# Design review: a minibinder for ribosomal protein uS5

The target was the bacterial small ribosomal subunit protein uS5.

Target sequence: MVNQEYQQKLIDLRRTARVVAGGKRFTFRASLVVGNGRGEVGLGVGKGRDTALATEKALRQAKKNIITIPVTEQGSIPHQTEAKFRSARVIIKPAVAGHGLKVGGAARVILNLAGIKNASAKFLSRTKNKINTAKAVLTALGKFRQNK

Starting binder sequence: MLKRMMRGLVRLAVPAMSPAQRRRHAASIRRIDYDDPDSALRRITAITTDVLARLMDLGERGDRRARRMAEEIMSGYLDVNVEYKAWQRRAAQ

The predicted pose of the binder on its target:
Amino acid sequence: MVNQEYQQKLIDLRRTARVVAGGKRFTFRASLVVGNGRGEVGLGVGKGRDTALATEKALRQAKKNIITIPVTEQGSIPHQTEAKFRSARVIIKPAVAGHGLKVGGAARVILNLAGIKNASAKFLSRTKNKINTAKAVLTALGKFRQNK
Amino acid sequence: MLKRMMRGLVRLAVPAMSPAQRRRHAASIRRIDYDDPDSALRRITAITTDVLARLMDLGERGDRRARRMAEEIMSGYLDVNVEYKAWQRRAAQ
């Protein structure tokens, strides 16, 4: 049984609108990352009319999409990996113990919550879409073989 | 620690309110019972939802200060929610 308290962090907050009878209706879209600090991390996006609904939906999605990363003894990833999602492209490189995270933005949040202490990332695109960037990072992190 | 975090979130949200919002939420804010976290969170959720709706509308119109305030309040709400769930687990034991 994987019983842990996942930490969660907001990476993006937006308002969405729908046209309905009587005008526009808007909802919150919350994007958050969950992680246990021991190689498990997931991203979720949730929409809701109030903060509790948006949060609950985002958290539920994030927990369904948790990936497991084989974090090395050095607190890093096994090898370089790269991915893209839409216009977001990222390369994530392993680093030795003591290097720290040379990463910013949503990628730093994801790597921290995954428990990766030493890595760097290079963003090969100029997108400012935080969700696409986060998805590219998770895609890259999902490319490792699972250990047995 | 949950009580302190909830109080902090309310202190962050109140200055962000319009005058109409302050009138709308005044009684509910006074009635927050921090010794009953379930009830307190319901009131805080309603308050933060209303405040965020206005701040994000302003942010979409170019008010960068309102956008930063909205992100700060929502981040605070997420932190309260984490501590609330931890409290629930302890109370169930």

Every structure and binding outcome described here was predicted by computation, and none was measured.

## Trial 1

The binder changes were T to D at position 45, L to A at 52 and M to S at 56. T45 had touched target D50, L52 target F28, and M56 target L13, R14, R15 and F28. The variant was expected to be a much weaker binder and had no reliable pose. Lost hydrophobic cover over F28 or repulsion from D50 could explain this.

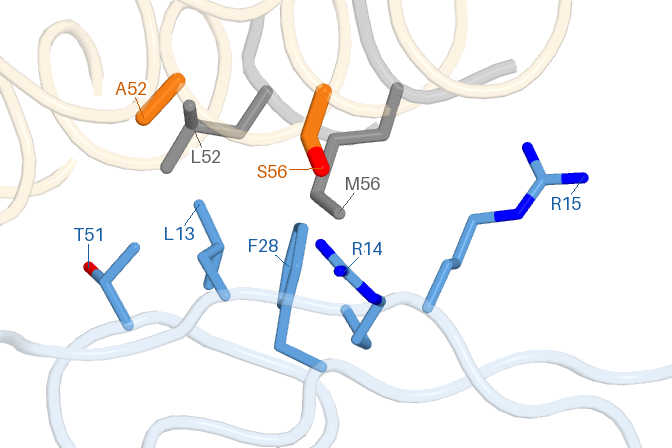
Binder M to S at 56 and L to A at 52, overlaid on the earlier pose near target L13, R15 and F28, with old side chains gray, new ones orange and target residues blue. Only one of the repeated predictions is pictured each time, with dashes for its possible hydrogen bonds; the text goes by what most predictions agree on, which may be fewer bonds.

## Trial 2

This trial combined E to Y at position 60, Y to I at 77 and R to W at 89. Binder E60 and R89 had formed salt bridges with target R15 and E5, respectively, while Y77 lay against target T51 and A52. The combination was predicted to be very harmful, and its placement was uncertain. Removing both charge pairs and an aromatic contact may have been too costly.

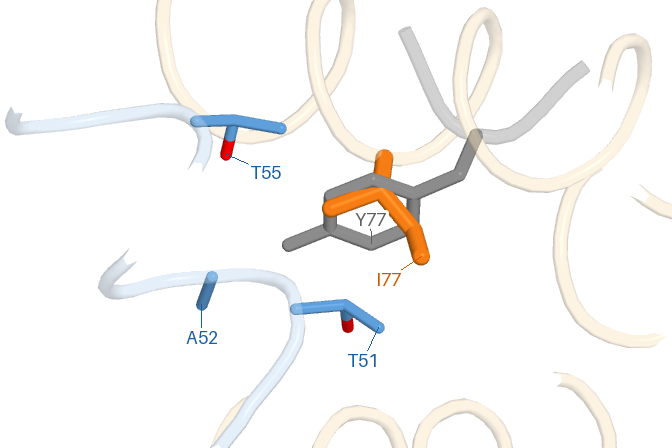
Binder Y to I at 77, beside target T51, A52 and T55.

## Trial 3

The only change was M to S at position 74, where methionine had contacted target L10, L13 and T51. A far weaker binder was expected, with no dependable pose. Serine was probably too short and polar to cover the two leucines.

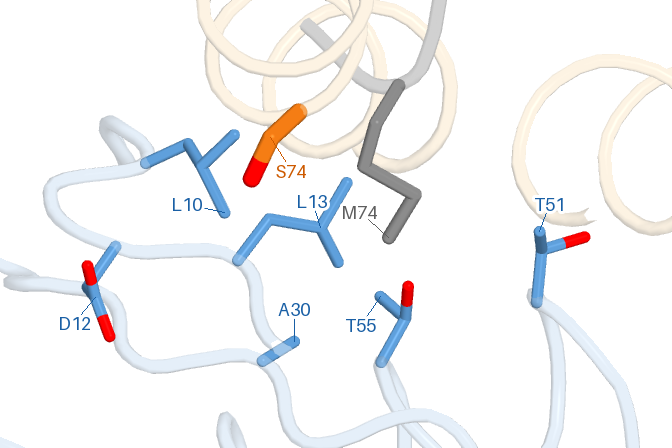
Binder M to S at 74, overlaid on the earlier pose near target L10, L13 and T51.

## Trial 4

T to Y at position 49 replaced a residue that touched target F28 and D50 and hydrogen-bonded to both the backbone and side chain of target T51. The change was predicted to be severely harmful. No convincing complex emerged, perhaps because tyrosine's hydroxyl sits too far out to reproduce threonine's bonds.

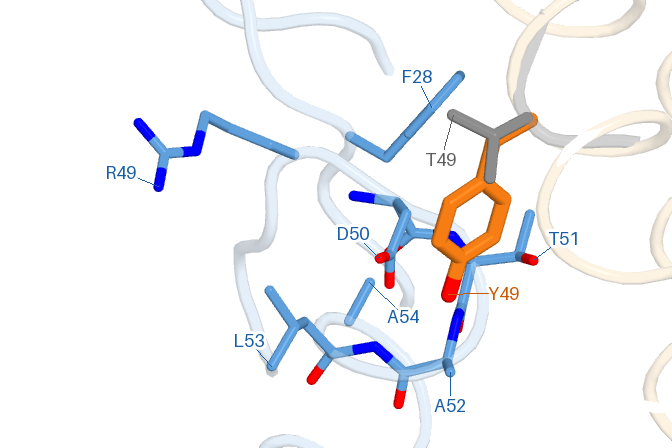
Binder T to Y at 49, overlaid on the earlier pose near target F28, D50 and T51.

## Trial 5

A to L at position 70 accompanied M to Q at 74 and Y to Q at 77. Binder A70 had grazed target L13, M74 had met target L10, L13 and T51, and Y77 target T51 and A52. This variant was expected to bind much more weakly and could not be placed reliably. Glutamine at 74 plausibly suited the leucine patch poorly, although its effect was not isolated.

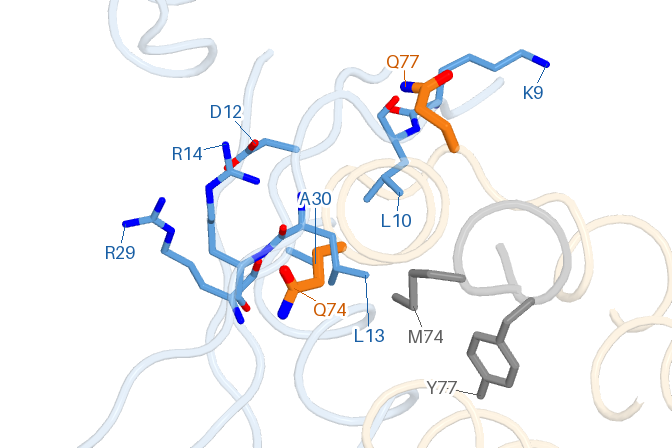
Binder M to Q at 74 and Y to Q at 77, overlaid on the earlier pose with target L10, L13 and A30.

## Trial 6

The changes were E to R at position 60, L to R at 78 and N to D at 81. Binder E60 had paired with target R15, L78 had touched target L10, L32 and T55, and N81 target T55. Together they were predicted to be highly harmful, leaving the pose unresolved. One arginine probably faced a like charge, and the other a hydrophobic patch.

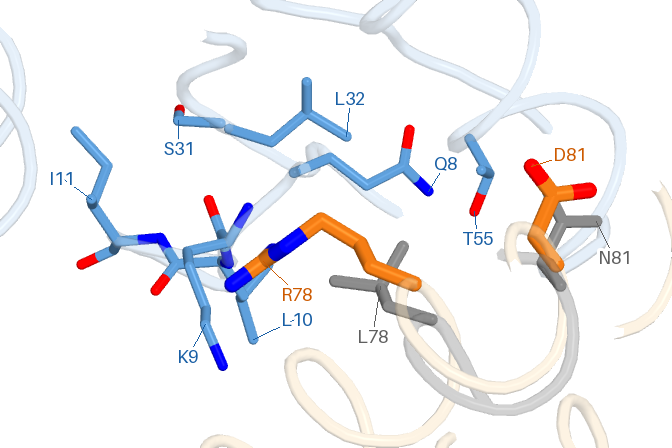
Binder L to R at 78 and N to D at 81, overlaid on the earlier pose near target L10, L32 and T55.

## Trial 7

This trial made T to N at position 45, M to F at 56 and Y to S at 77. Binder T45 had contacted target D50, M56 target L13 through R15 and F28, and Y77 target T51 and A52. A weaker binder was expected, without a trustworthy pose. Losing the tyrosine ring may have mattered, but the three effects could not be separated.

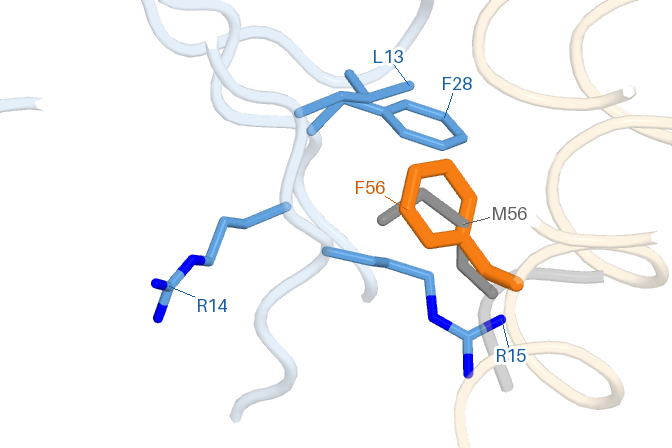
Binder M to F at 56, beside target L13, R14, R15 and F28.

## Trial 8

A to W at positions 53 and 70 came with S to I at 75. The old residues had only brushed the target: position 53 at R15 and F28, 70 at L13, and 75 at L10. The set was predicted to be very harmful and gave no clear binding mode. Two tryptophans may have needed more room than was available.

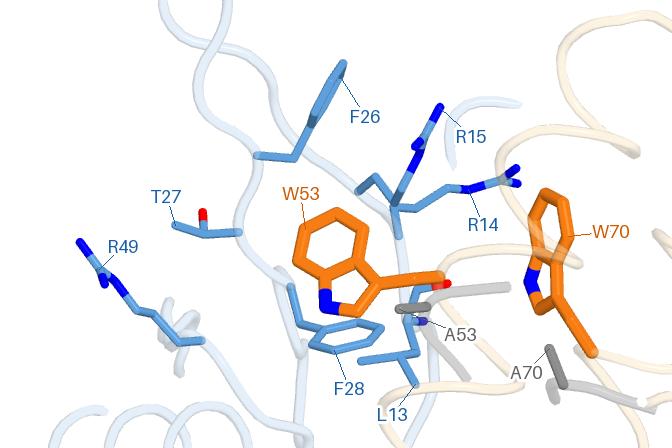
Binder A to W at 53 and 70, with target L13, R15, F26 and F28.

## Trial 9

The changes were A to L at position 53, M to L at 56 and S to Q at 75. Binder A53 had grazed target R15 and F28, and S75 target L10, while M56 rested on target L13 through R15 and F28. The variant was expected to be a much stronger binder and replaced the starting sequence as the working design.

Binder L53 lay against target R15, F26 and F28, and L56 retained target L13, R15 and F28. Binder Q75 touched target K9 and hydrogen-bonded to the backbone of target Q8 and L10. Target L13 also gained a contact from binder L52 and a backbone hydrogen bond from binder R67. Fuller cover of the phenylalanines and new bonds to the strand backbone probably helped, though no single change could be credited.

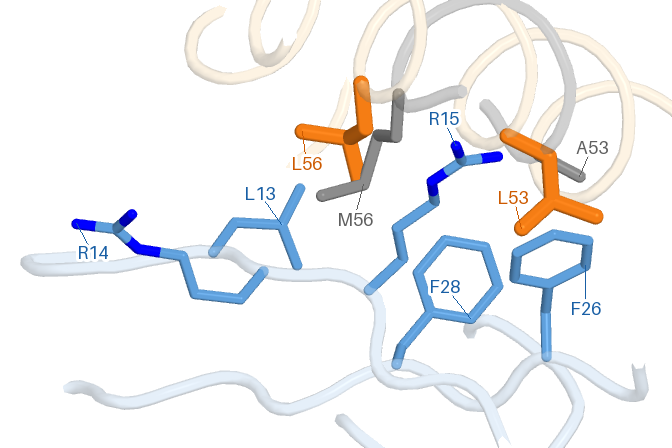
Binder M to L at 56 and A to L at 53, with target L13, R15, F26 and F28.

## Trial 10

T to W at position 49 replaced the threonine that touched target F28 and D50 and bonded to target T51. It was predicted to be very harmful. Binder W49 contacted only target D50, and binder T45, T48 and L52 lost contacts with target D50, T51 and L13, respectively. Some packing appeared elsewhere, but binder E71 approached the like charge of target D12. The bulky ring seemed to disrupt a closely fitted polar site.

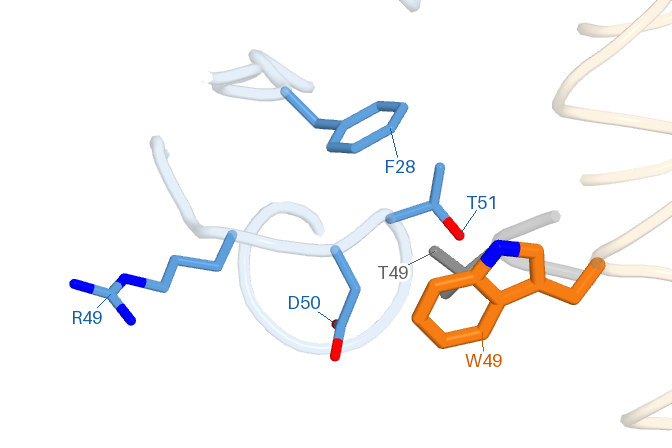
Binder T to W at 49, beside target F28, R49, D50 and T51.

## Trial 11

T to H at position 49 was combined with L to E at 56 and A to F at 70. Binder T49 had bonded to target T51, L56 had covered target L13, R15 and F28, and A70 had skimmed target L13. Much weaker binding was expected, and the pose was uncertain. Lost threonine bonds, a charge against hydrophobic residues and crowding were all possible causes.

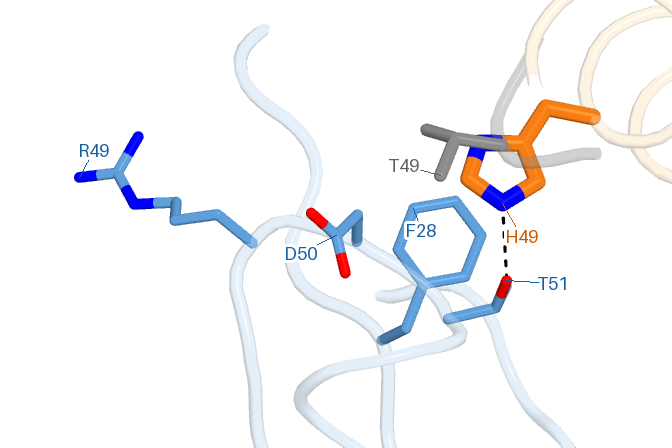
Binder T to H at 49, beside target F28, D50 and T51.

## Trial 12

L to N at position 78 altered a residue that touched target Q8, L32 and L59 in the working design. This alone was predicted to be highly harmful, with no reliable placement. Since asparagine is close to leucine in size, its polarity was the likely problem.

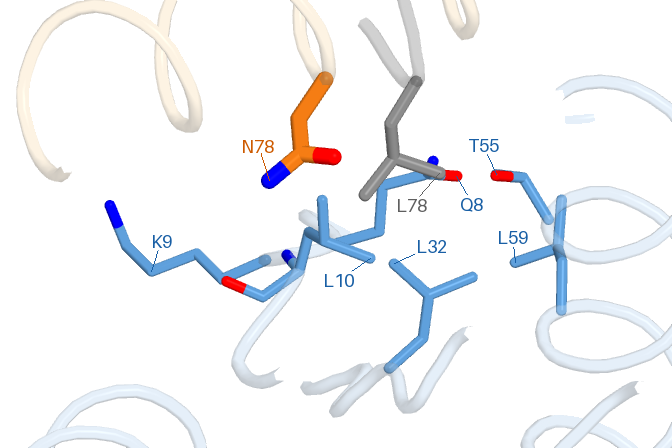
Binder L to N at 78, near target Q8, L10, L32 and L59.

## Trial 13

The changes were T to I at position 49, R to I at 67 and D to V at 79. Binder T49 had hydrogen-bonded to target T51, and D79 to target Q8. Binder R67 had paired with target D12 and bonded to the backbone of target L13, while lying near the like charges of target R14 and K130. The result was expected to be a far weaker binder, and its pose was unresolved. Hydrocarbon side chains cannot make these polar bonds, which probably contributed.

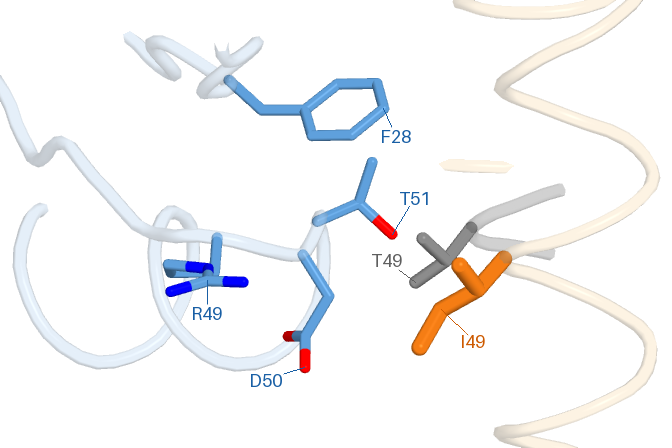
Binder T to I at 49, beside target F28, D50 and T51.

## Trial 14

N to Y at position 81 replaced a residue that touched only target T55. The change was predicted to be helpful and joined the working design. Binder Y81 spanned target A52, T55, E56 and L59, and binder L78 gained a contact with target K9. The ring likely covered helix surface that asparagine could not reach.

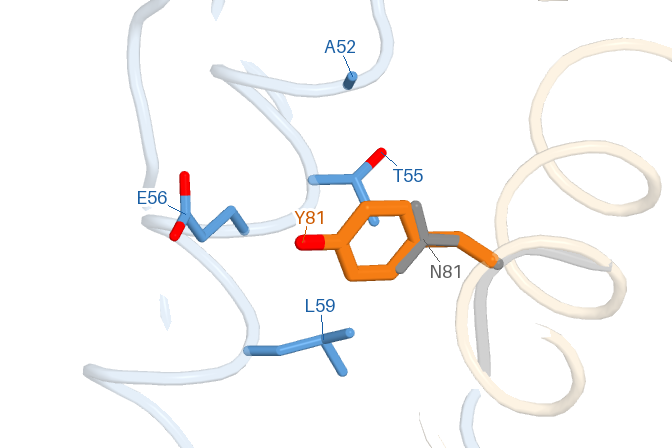
Binder N to Y at 81, beside target A52, T55, E56 and L59.

## Trial 15

D to L at position 79 replaced a hydrogen-bond partner of target Q8. It was predicted to be harmless but brought no gain, so the working design kept D79. Leucine only grazed Q8, and binder E71 came near the like charge of target D12. The lost bond apparently contributed little.

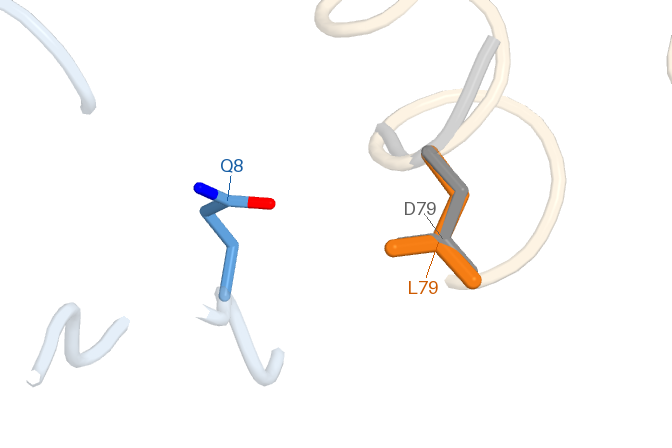
Binder D to L at 79, beside target Q8.

## Trial 16

L to F at position 56 changed the residue lying on target L13, R15 and F28. Binding was expected to be about equally strong, and the working design kept leucine. Phenylalanine held those contacts and added target R14, while binder M74 and Y77 reached target T55. Binder L53 traded packing on target R15 for a backbone hydrogen bond, and binder L52 and D57 lost packing on target L13 and R15, respectively. Gains and losses appeared to balance.

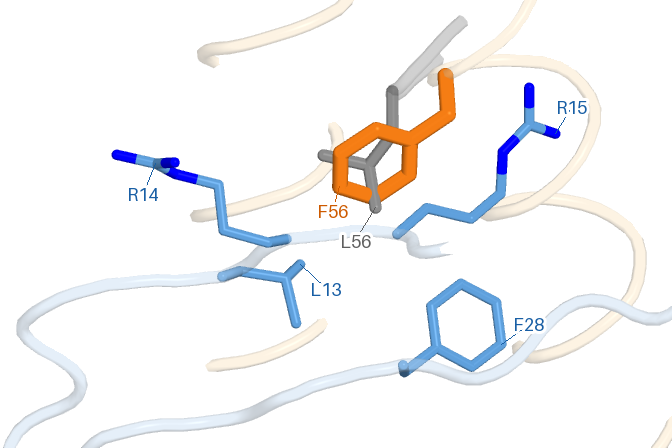
Binder L to F at 56, beside target L13, R14, R15 and F28.

## The resulting design

The best design came from trial 14 and was expected to be a much stronger binder than the start. It carried A to L at position 53, M to L at 56, S to Q at 75 and N to Y at 81, and its complex was predicted with confidence.

Final binder sequence: MLKRMMRGLVRLAVPAMSPAQRRRHAASIRRIDYDDPDSALRRITAITTDVLLRLLDLGERGDRRARRMAEEIMQGYLDVYVEYKAWQRRAAQ

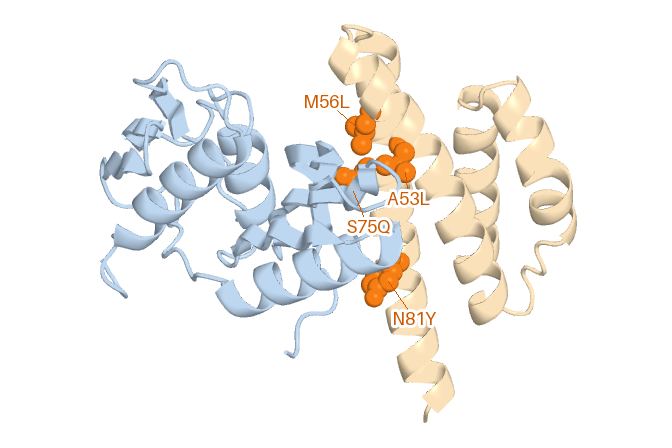
The whole final complex, with the target pale blue, the binder pale orange and side chains that differ from the start as orange spheres.

## What the predictions favored

The predictions favored hydrophobic cover from the binder's third and fourth helices. Leucines at binder positions 52, 53 and 56 covered the patch around target L13, F26 and F28, with phenylalanine tolerated at 56. Binder M74 and L78 met the target's leucines, and a polar replacement at either was predicted to be very harmful. Tyrosines at 77 and 81 lay along the target helix, with the benefit at 81 shown by a single change.

Among polar contacts, the predictions favored a small hydrogen-bonding threonine at binder position 49, facing target T51. The best design also had Q75 bonded to the target's strand backbone and acidic D57 and E60 paired with target R15, though none of these three was tested alone. The bond from binder position 79 appeared dispensable. The clearest things to avoid were large rings at 49 and small polar residues at 74 or 78. Larger residues at 70 and replacements of binder Y77 also fared poorly, but were tried only alongside other changes.